# Nanobody variants against CheD 2 from Syntrophus aciditrophicus

The target is probable chemoreceptor glutamine deamidase CheD 2 (cheD2) from Syntrophus aciditrophicus.

Target sequence: MNSKAIKPSCEYFLLPGYIFMSPEPYLISTVVGSSVAVALWDADSKLGGMLSFLYPFRESSAESTAIYGNVAITYMVRMFREEGAKKKNLRSQIFGGAESDCCEADQIAHENVKTARSVLKKHGIKVISEDVGGRLGRKIVYNTFQNEALIYKVNTLRNSDWYPYDGQGRQA

Starting nanobody (VHH), numbered sequentially along the chain: AVQLQASGGGFVQPGGSLRLSCAASGFTFSSYAMGWFRQAPGKEREFVSAISNSGGSTFYADSVKGRFTISRDNSKNTVYLQMNSLRAEDTATYYCAAKDRFFFSDGESAYDYWGQGTQVTVSS

Structure prediction before any mutation:
């Protein structure tokens, strides 16, 4: 007997520097270049979410925002914990960190991936899959119900690929 | 050793149908997503379709959507590609590929294991 795909009816377009999570099934779409997206999932509650950050980390300050990897990941873990998820039951995936010919941009991409790995390890959260590095950007569609992502590799990110999302989901 | 053995190719007229099979061994098949790629002579290899480890999610390149159907039978360690309404531009060597279960990609670099391929020729 063939399985049938379950497609969430709700969609969210995730902007860089934002965090979104929902207990309802969602397709979360985003694009990353040198930036990194992290999917986080709790199998027990079917709670799923994704964040996108631009820069590796920010040391403690009043100006910390979710555009920094350490801040974004810590916030999303807290959001999951507030919904009752236990850190040991969380599973994560890391996407992005495309490299460029420019040394500064390439270093930022590498540091973003390192930061995502380091912060998730510090929280004791398993990274179960990665698609990082390379020279191509990524368009990502993440299915929170199934904890599965579709990744399109792209040579050029169009303006429509960065379409601002004016959604009402939870944000950092 | 991981092996992916693609079969079922052949010669067919435009509008015809073929069903490709890819038998897998050397890994836990039900823990892997599977994909099909194709390469025509003188062209780059391109994405055709992918299916999740459970079979619950499927993805298709726009050029084949509505004509091709990917499926899998985890009890037989086999992924299939049903190709209907074949066109001359579908002529290519078709490769199956495997990736661990958590994402699918149209980028060939995402896939860990590759089959040897099977030839599909669509000609009058």
């Amino acid at each position: 007997m063939n399985s049938k795909a379950i497609k969430p009816s709700c969609e969210y377009f995730l902007l860089p520097g934002y965090i979104f999570m929902s207990p309802e099934p969602y397709l979360i779409s985003t694009v990353v270049g040198s930036s990194v997206a992290v999917a986080l999932w709790d199998a027990d509650s079917k709670l799923g979410g994704m964040l996108s950050f631009l820069y590796p980390f920010r040391e403690s300050s009043a100006e910390s925002t979710a555009i920094y990897g350490n801040v974004a990941i810590t916030y999303m873990v807290r959001m999951f914990r507030e919904e009752g998820a236990k850190k040991k039951n969380l599973r994560s995936q890391i996407f992005g960190g495309a490299e460029s010919d420019c040394c500064e941009a390439d270093q930022i991409a590498h540091e973003n991936v390192k930061t995502a790995r380091s912060v998730l390890k510090k929280h004791g959260i398993k990274v179960i899959s990665e698609d990082v590095g390379g020279r191509l950007g990524r368009k990502i569609v993440y299915n929170t119900f199934q904890n599965e992502a579709l990744i399109y590799k792209v040579n050029t990110l169009r303006n429509s690929d960065w379409y601002p999302y004016d959604g009402q989901g939870r944000q950092a | 050793a991981v092996q992916l053995q693609a079969s079922g190719g052949g010669f067919v007229q435009p509008g015809g149908s073929l069903r490709l099979s890819c038998a897998a061994s050397g890994f836990t098949f039900s823990s892997y997503a599977m994909g099909w790629f194709r390469q025509a002579p003188g062209k780059e290899r391109e994405f055709v379709s992918a299916i999740s480890n459970s079979g619950g999610s499927t993805f298709y390149a726009d050029s084949v959507k509505g004509r091709f159907t990917i499926s899998r039978d985890n009890s037989k360690n086999t992924v299939y590609l049903q190709m209907n309404s074949l066109r001359a531009e579908d002529t290519a060597t078709y490769y199956c590929a495997a990736k661990d279960r958590f994402f699918f990609s149209d980028g060939e670099s995402a896939y860990d294991y590759w089959g040897q391929g099977t030839q599909v020729t669509v000609s009058s």

All the structures and binding effects described here are predicted by computation, and none has been measured in a lab.

1. The first round tries S52H in the binder's CDR2, where the serine only grazes target E148. With S52H introduced, the predicted affinity falls, and the starting design remains the current lead. The mutant cannot be placed reliably on the target, so there are no new contacts to interpret. One possibility is that an imidazole ring needs more room than this spot offers.

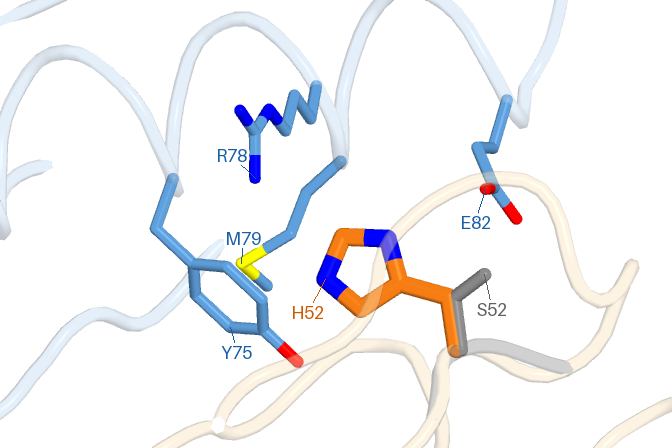
Close-up of S52H with the old binder laid onto the new pose, showing the old side chain in gray, the new one in orange and target residues Y75, R78, M79 and E82 in blue. In every panel, a dashed line is a polar contact in that particular model; a bond that most other predictions lack is treated as absent in the text.

2. Next is S105T in CDR3, where the serine rests against target I151 and hydrogen bonds to its backbone. With S105T, the binder is predicted to rank far above the current lead, and the mutation is carried forward. T105 makes the same hydrogen bond and packs on the same residue, so the contacts alone don't explain a gain this large. Threonine keeps the hydroxyl and adds a methyl group, which may fit more snugly against I151. Its beta branching also favors an extended backbone, which could suit a loop lying along a target strand.

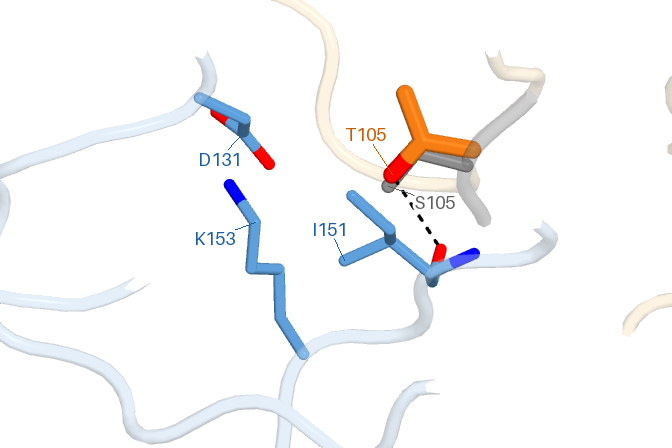
Close-up of S105T with target residues D131, I151 and K153.

3. D106S changes a CDR3 aspartate that lies against target Y152 and hydrogen bonds to the backbone of target K153. Against the target, the D106S form is predicted to perform worse than the current lead, so it is dropped. S106 keeps both interactions and adds a main-chain hydrogen bond with target I151, while binder G56 and S57 pick up hydrogen bonds to the target's S3 and K4 segment. None of that accounts for the decline, though the shorter side chain may cover Y152 less well. Extra hydrogen bonds in a model do not necessarily make a better design.

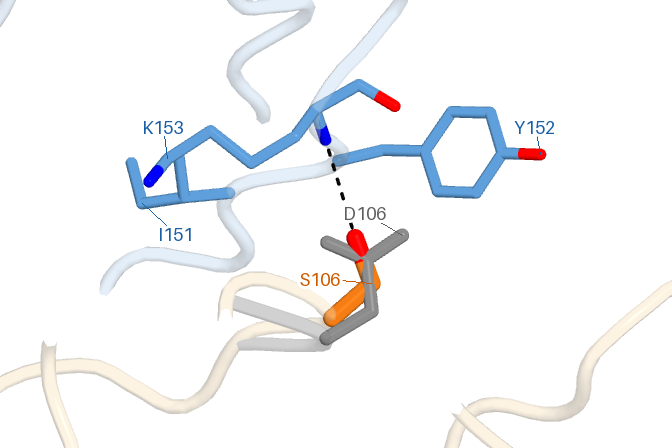
Close-up of D106S with target residues I151, Y152 and K153.

4. G107N puts a side chain on a CDR3 glycine that only brushes target K153. Incorporating G107N is expected to reduce affinity sharply, and the glycine stays. The prediction gives no dependable bound arrangement for this variant. Glycine can take backbone angles and fit into spaces that are difficult for other residues, so it may matter here for the shape of the loop, despite its minimal contact with the target.

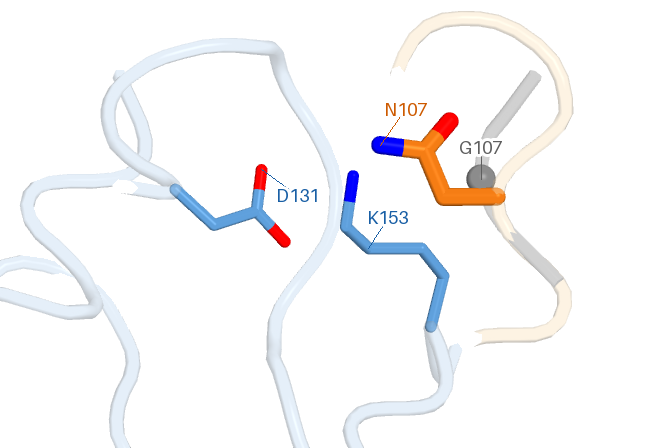
Close-up of G107N with target residues D131 and K153.

5. F103L alters a CDR3 phenylalanine that nestles among target F95, S129, E130, D131, A149 and I151. Once the leucine is in, computed affinity drops steeply, and the current lead is unchanged. Where the mutant would sit is uncertain. Leucine is still hydrophobic, but it is smaller and has no flat face, so it probably cannot fill a site that spans several target strands as the ring does.

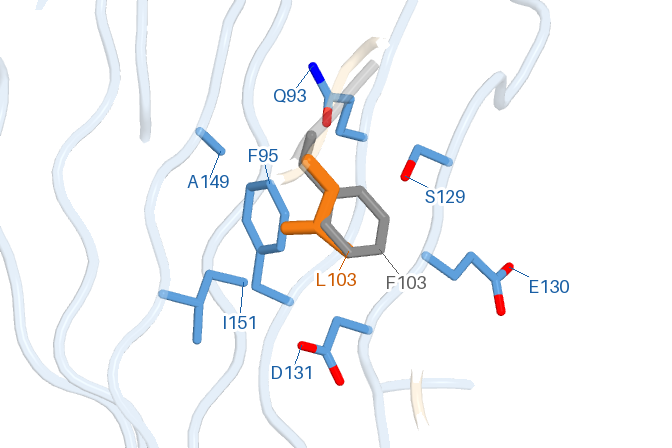
Close-up of F103L with target residues Q93, F95, S129, E130, D131, A149 and I151.

6. This round tries F59L in CDR2, where the ring leans on target L150 and Y152. With F59L, the binder is predicted to rank alongside the current lead, which keeps F59. L59 touches the same target residues, and binder K65 now comes close to target K4, a pairing of like charges. This patch seems to need a reasonably large hydrophobic side chain, aromatic or not. The same swap at 103 is costly in the model, so how conservative a mutation is depends on its surroundings.

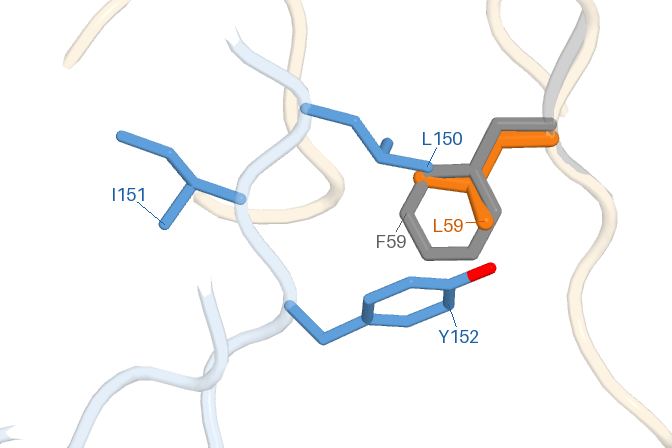
Close-up of F59L with target residues L150, I151 and Y152.

7. D106N returns to the CDR3 aspartate that contacts target Y152 and hydrogen bonds to the target's K153 backbone. The D106N form performs better against the target in the prediction and becomes the current lead, now carrying S105T and D106N. N106 preserves those interactions and also packs against K153. Losing the charge is unlikely to be the whole story, because serine is neutral too and fares worse. More plausibly, asparagine keeps the reach of aspartate while offering an amide that can both donate and accept hydrogen bonds beside the target backbone.

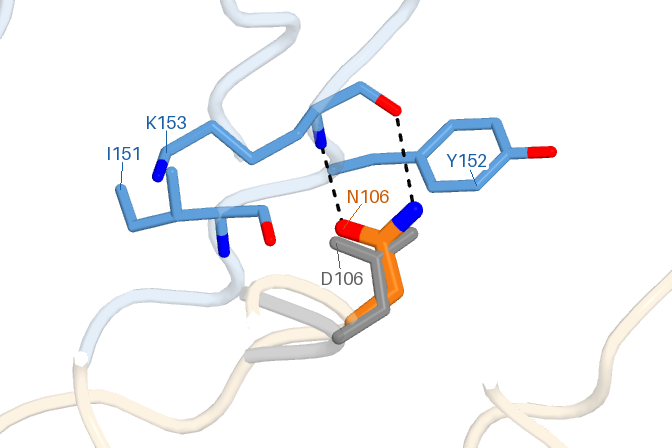
Close-up of D106N with target residues I151, Y152 and K153.

8. S54W replaces a CDR2 serine that makes only glancing contact with target A5. Incorporating S54W is predicted to leave affinity about where it is, and the mutation is not kept. W54 settles against A5 and hydrogen bonds to target E148. A5 lies in a loop near the target's N terminus, which may be too mobile for packing there to pay off, and an exposed hydrogen bond may do little more than replace one with water.

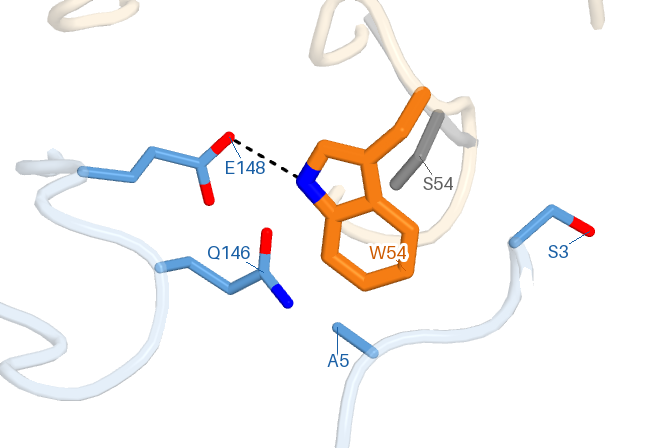
Close-up of S54W with target residues S3, A5, Q146 and E148.

9. F104W enlarges a CDR3 residue whose ring lies over target E148, A149 and L150 and whose backbone pairs with that of target A149 and I151. With F104W introduced, modelled affinity goes down, so the current lead stands. W104 keeps the backbone pairing and the contacts with E148 and L150, but no longer packs against A149. Binder R101 also gains a salt bridge to E148, evidently without making up the difference. The indole may be too bulky to lie as closely along the strand.

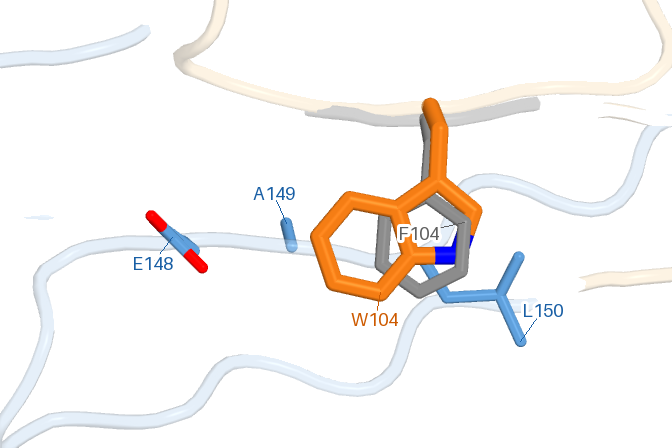
Close-up of F104W with target residues E148, A149 and L150.

10. F104Y changes the same phenylalanine, again starting from its contacts with target E148, A149 and L150 and its backbone pairing. With F104Y, the binder is predicted to rank far above the current lead, and the mutation joins S105T and D106N. Y104 has the same packing partners and the same backbone hydrogen bonds, so the contacts offer no clear reason for the jump. Tyrosine preserves the shape of the ring, and its hydroxyl may be more comfortable in the partly polar surroundings of E148, although no hydrogen bond from it to the target appears.

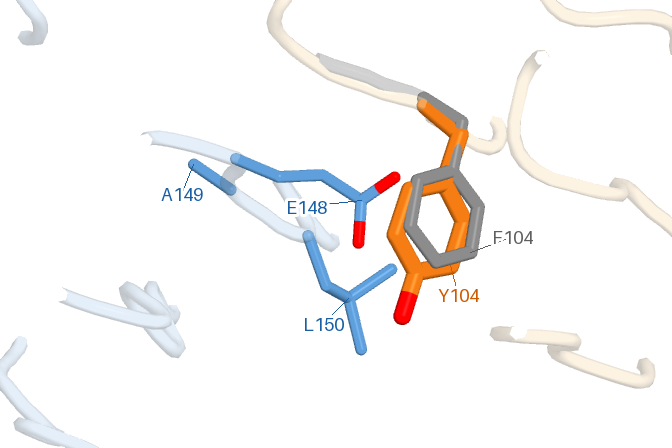
Close-up of F104Y with target residues E148, A149 and L150.

11. Y104R swaps that tyrosine, which covers target E148 through L150, for a long, positively charged side chain. Against the target, the Y104R form is computed to perform far worse than the current lead, and Y104 is retained. No trustworthy pose emerges. Arginine might look like a natural partner for E148, but its flexible chain probably cannot reproduce the way a ring fits over A149 and L150.

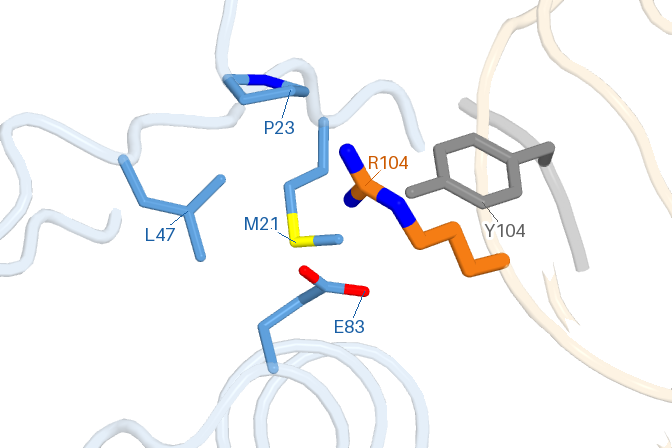
Close-up of Y104R with the old binder laid onto the new pose, showing target residues M21, P23, L47 and E83.

12. F103R revisits the CDR3 ring that, in the current lead, contacts target F95, E130, D131, A149 and I151. Incorporating F103R is predicted to cut affinity severely, so it is set aside. The model again fails to settle on a convincing complex. Although E130 and D131 are acidic, the other contacts are nonpolar, and burying a charge among them is likely to be costly. Taken with F103L, this suggests that the site needs both the shape and the hydrophobicity of phenylalanine.

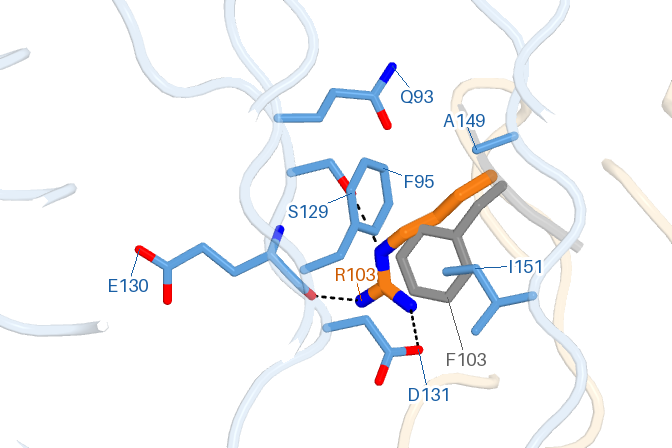
Close-up of F103R with target residues Q93, F95, S129, E130, D131, A149 and I151.

13. F102H changes the neighboring CDR3 phenylalanine, which sits against target Q93, I128 and S129 and shares a backbone hydrogen bond with target A149. With histidine here, predicted affinity declines, and the current lead keeps F102. H102 holds on to I128, S129 and the backbone bond but loses Q93. Elsewhere, binder S54 now touches target K4, and the backbone of binder G56 hydrogen bonds to target N2. The smaller, more polar ring probably covers its patch less well, and as in round 3, new contacts near the target's N terminus do not rescue the variant.

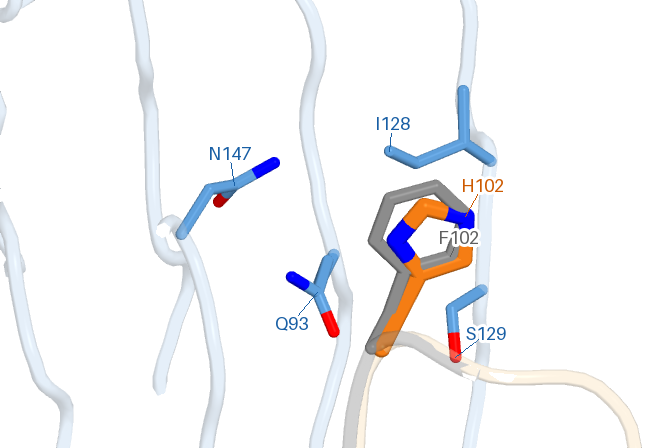
Close-up of F102H with target residues Q93, I128, S129 and N147.

14. Y104Q puts a neutral amide in place of the CDR3 ring lying over target E148, A149 and L150. With Y104Q, the binder is expected to rank below the current lead, and the mutation is not taken up. Q104 still pairs with the backbone of target A149 and I151, but its packing is gone. Binder S57 loses its hydrogen bond to target E148 and binder F103 loses contact with target E130, while binder R101 gains a salt bridge to E148. The ring thus seems to supply packing of its own and may also help position nearby residues.

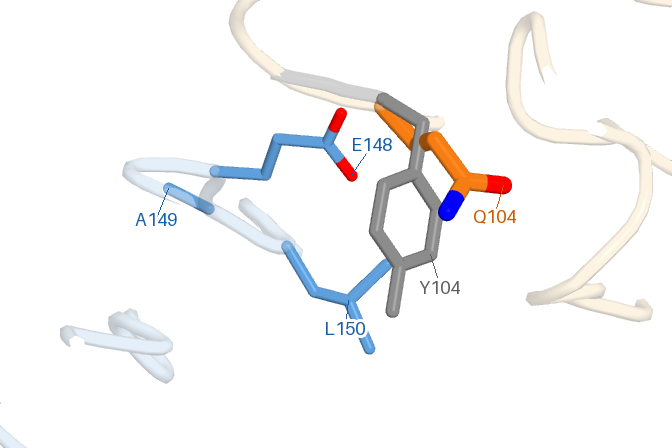
Close-up of Y104Q with target residues E148, A149 and L150.

The best design overall carries F104Y, S105T and D106N. It is predicted to bind far better than the starting nanobody, and its interface is modelled with confidence.

Final sequence: AVQLQASGGGFVQPGGSLRLSCAASGFTFSSYAMGWFRQAPGKEREFVSAISNSGGSTFYADSVKGRFTISRDNSKNTVYLQMNSLRAEDTATYYCAAKDRFFYTNGESAYDYWGQGTQVTVSS

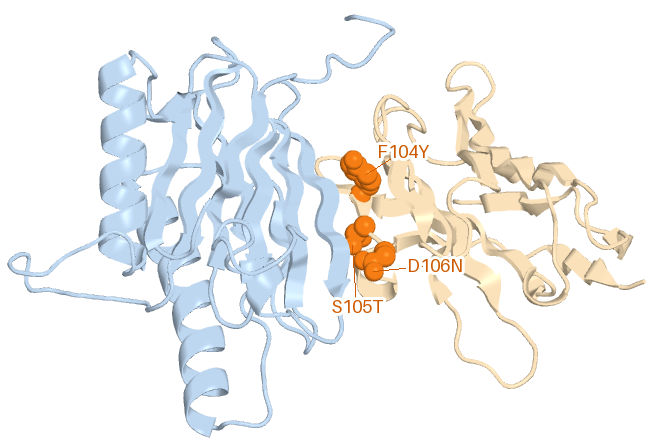
The whole final complex, with the target in pale blue, the binder in pale orange and the side chains that differ from the start (Y104, T105 and N106) as orange spheres.

For this target, the predictions favor a CDR3 that runs along the target strand from A149 to K153, held by backbone hydrogen bonds from binder positions 102 and 104 and by further bonds from 105 and 106 to the target's main chain. They favor phenylalanine at 102, against target Q93, I128 and S129, and especially at 103, in the site around target F95, A149 and I151. Among the residues tried, tyrosine does best at 104, threonine at 105 and asparagine at 106, with glycine kept at 107. In CDR2, binder S52 and S57 hydrogen bond to target E148, and either phenylalanine or leucine at 59 covers target L150 and Y152.

The predictions argue against leucine or arginine at binder position 103, tryptophan, arginine or glutamine at 104, histidine at 52 or 102, serine at 106 and asparagine at 107. Variants that gain a salt bridge to target E148 or extra contacts with the target's N-terminal loop show no net predicted benefit. What the models reward is small changes that preserve the shape of the CDR3 side chains and their existing contacts along the strand.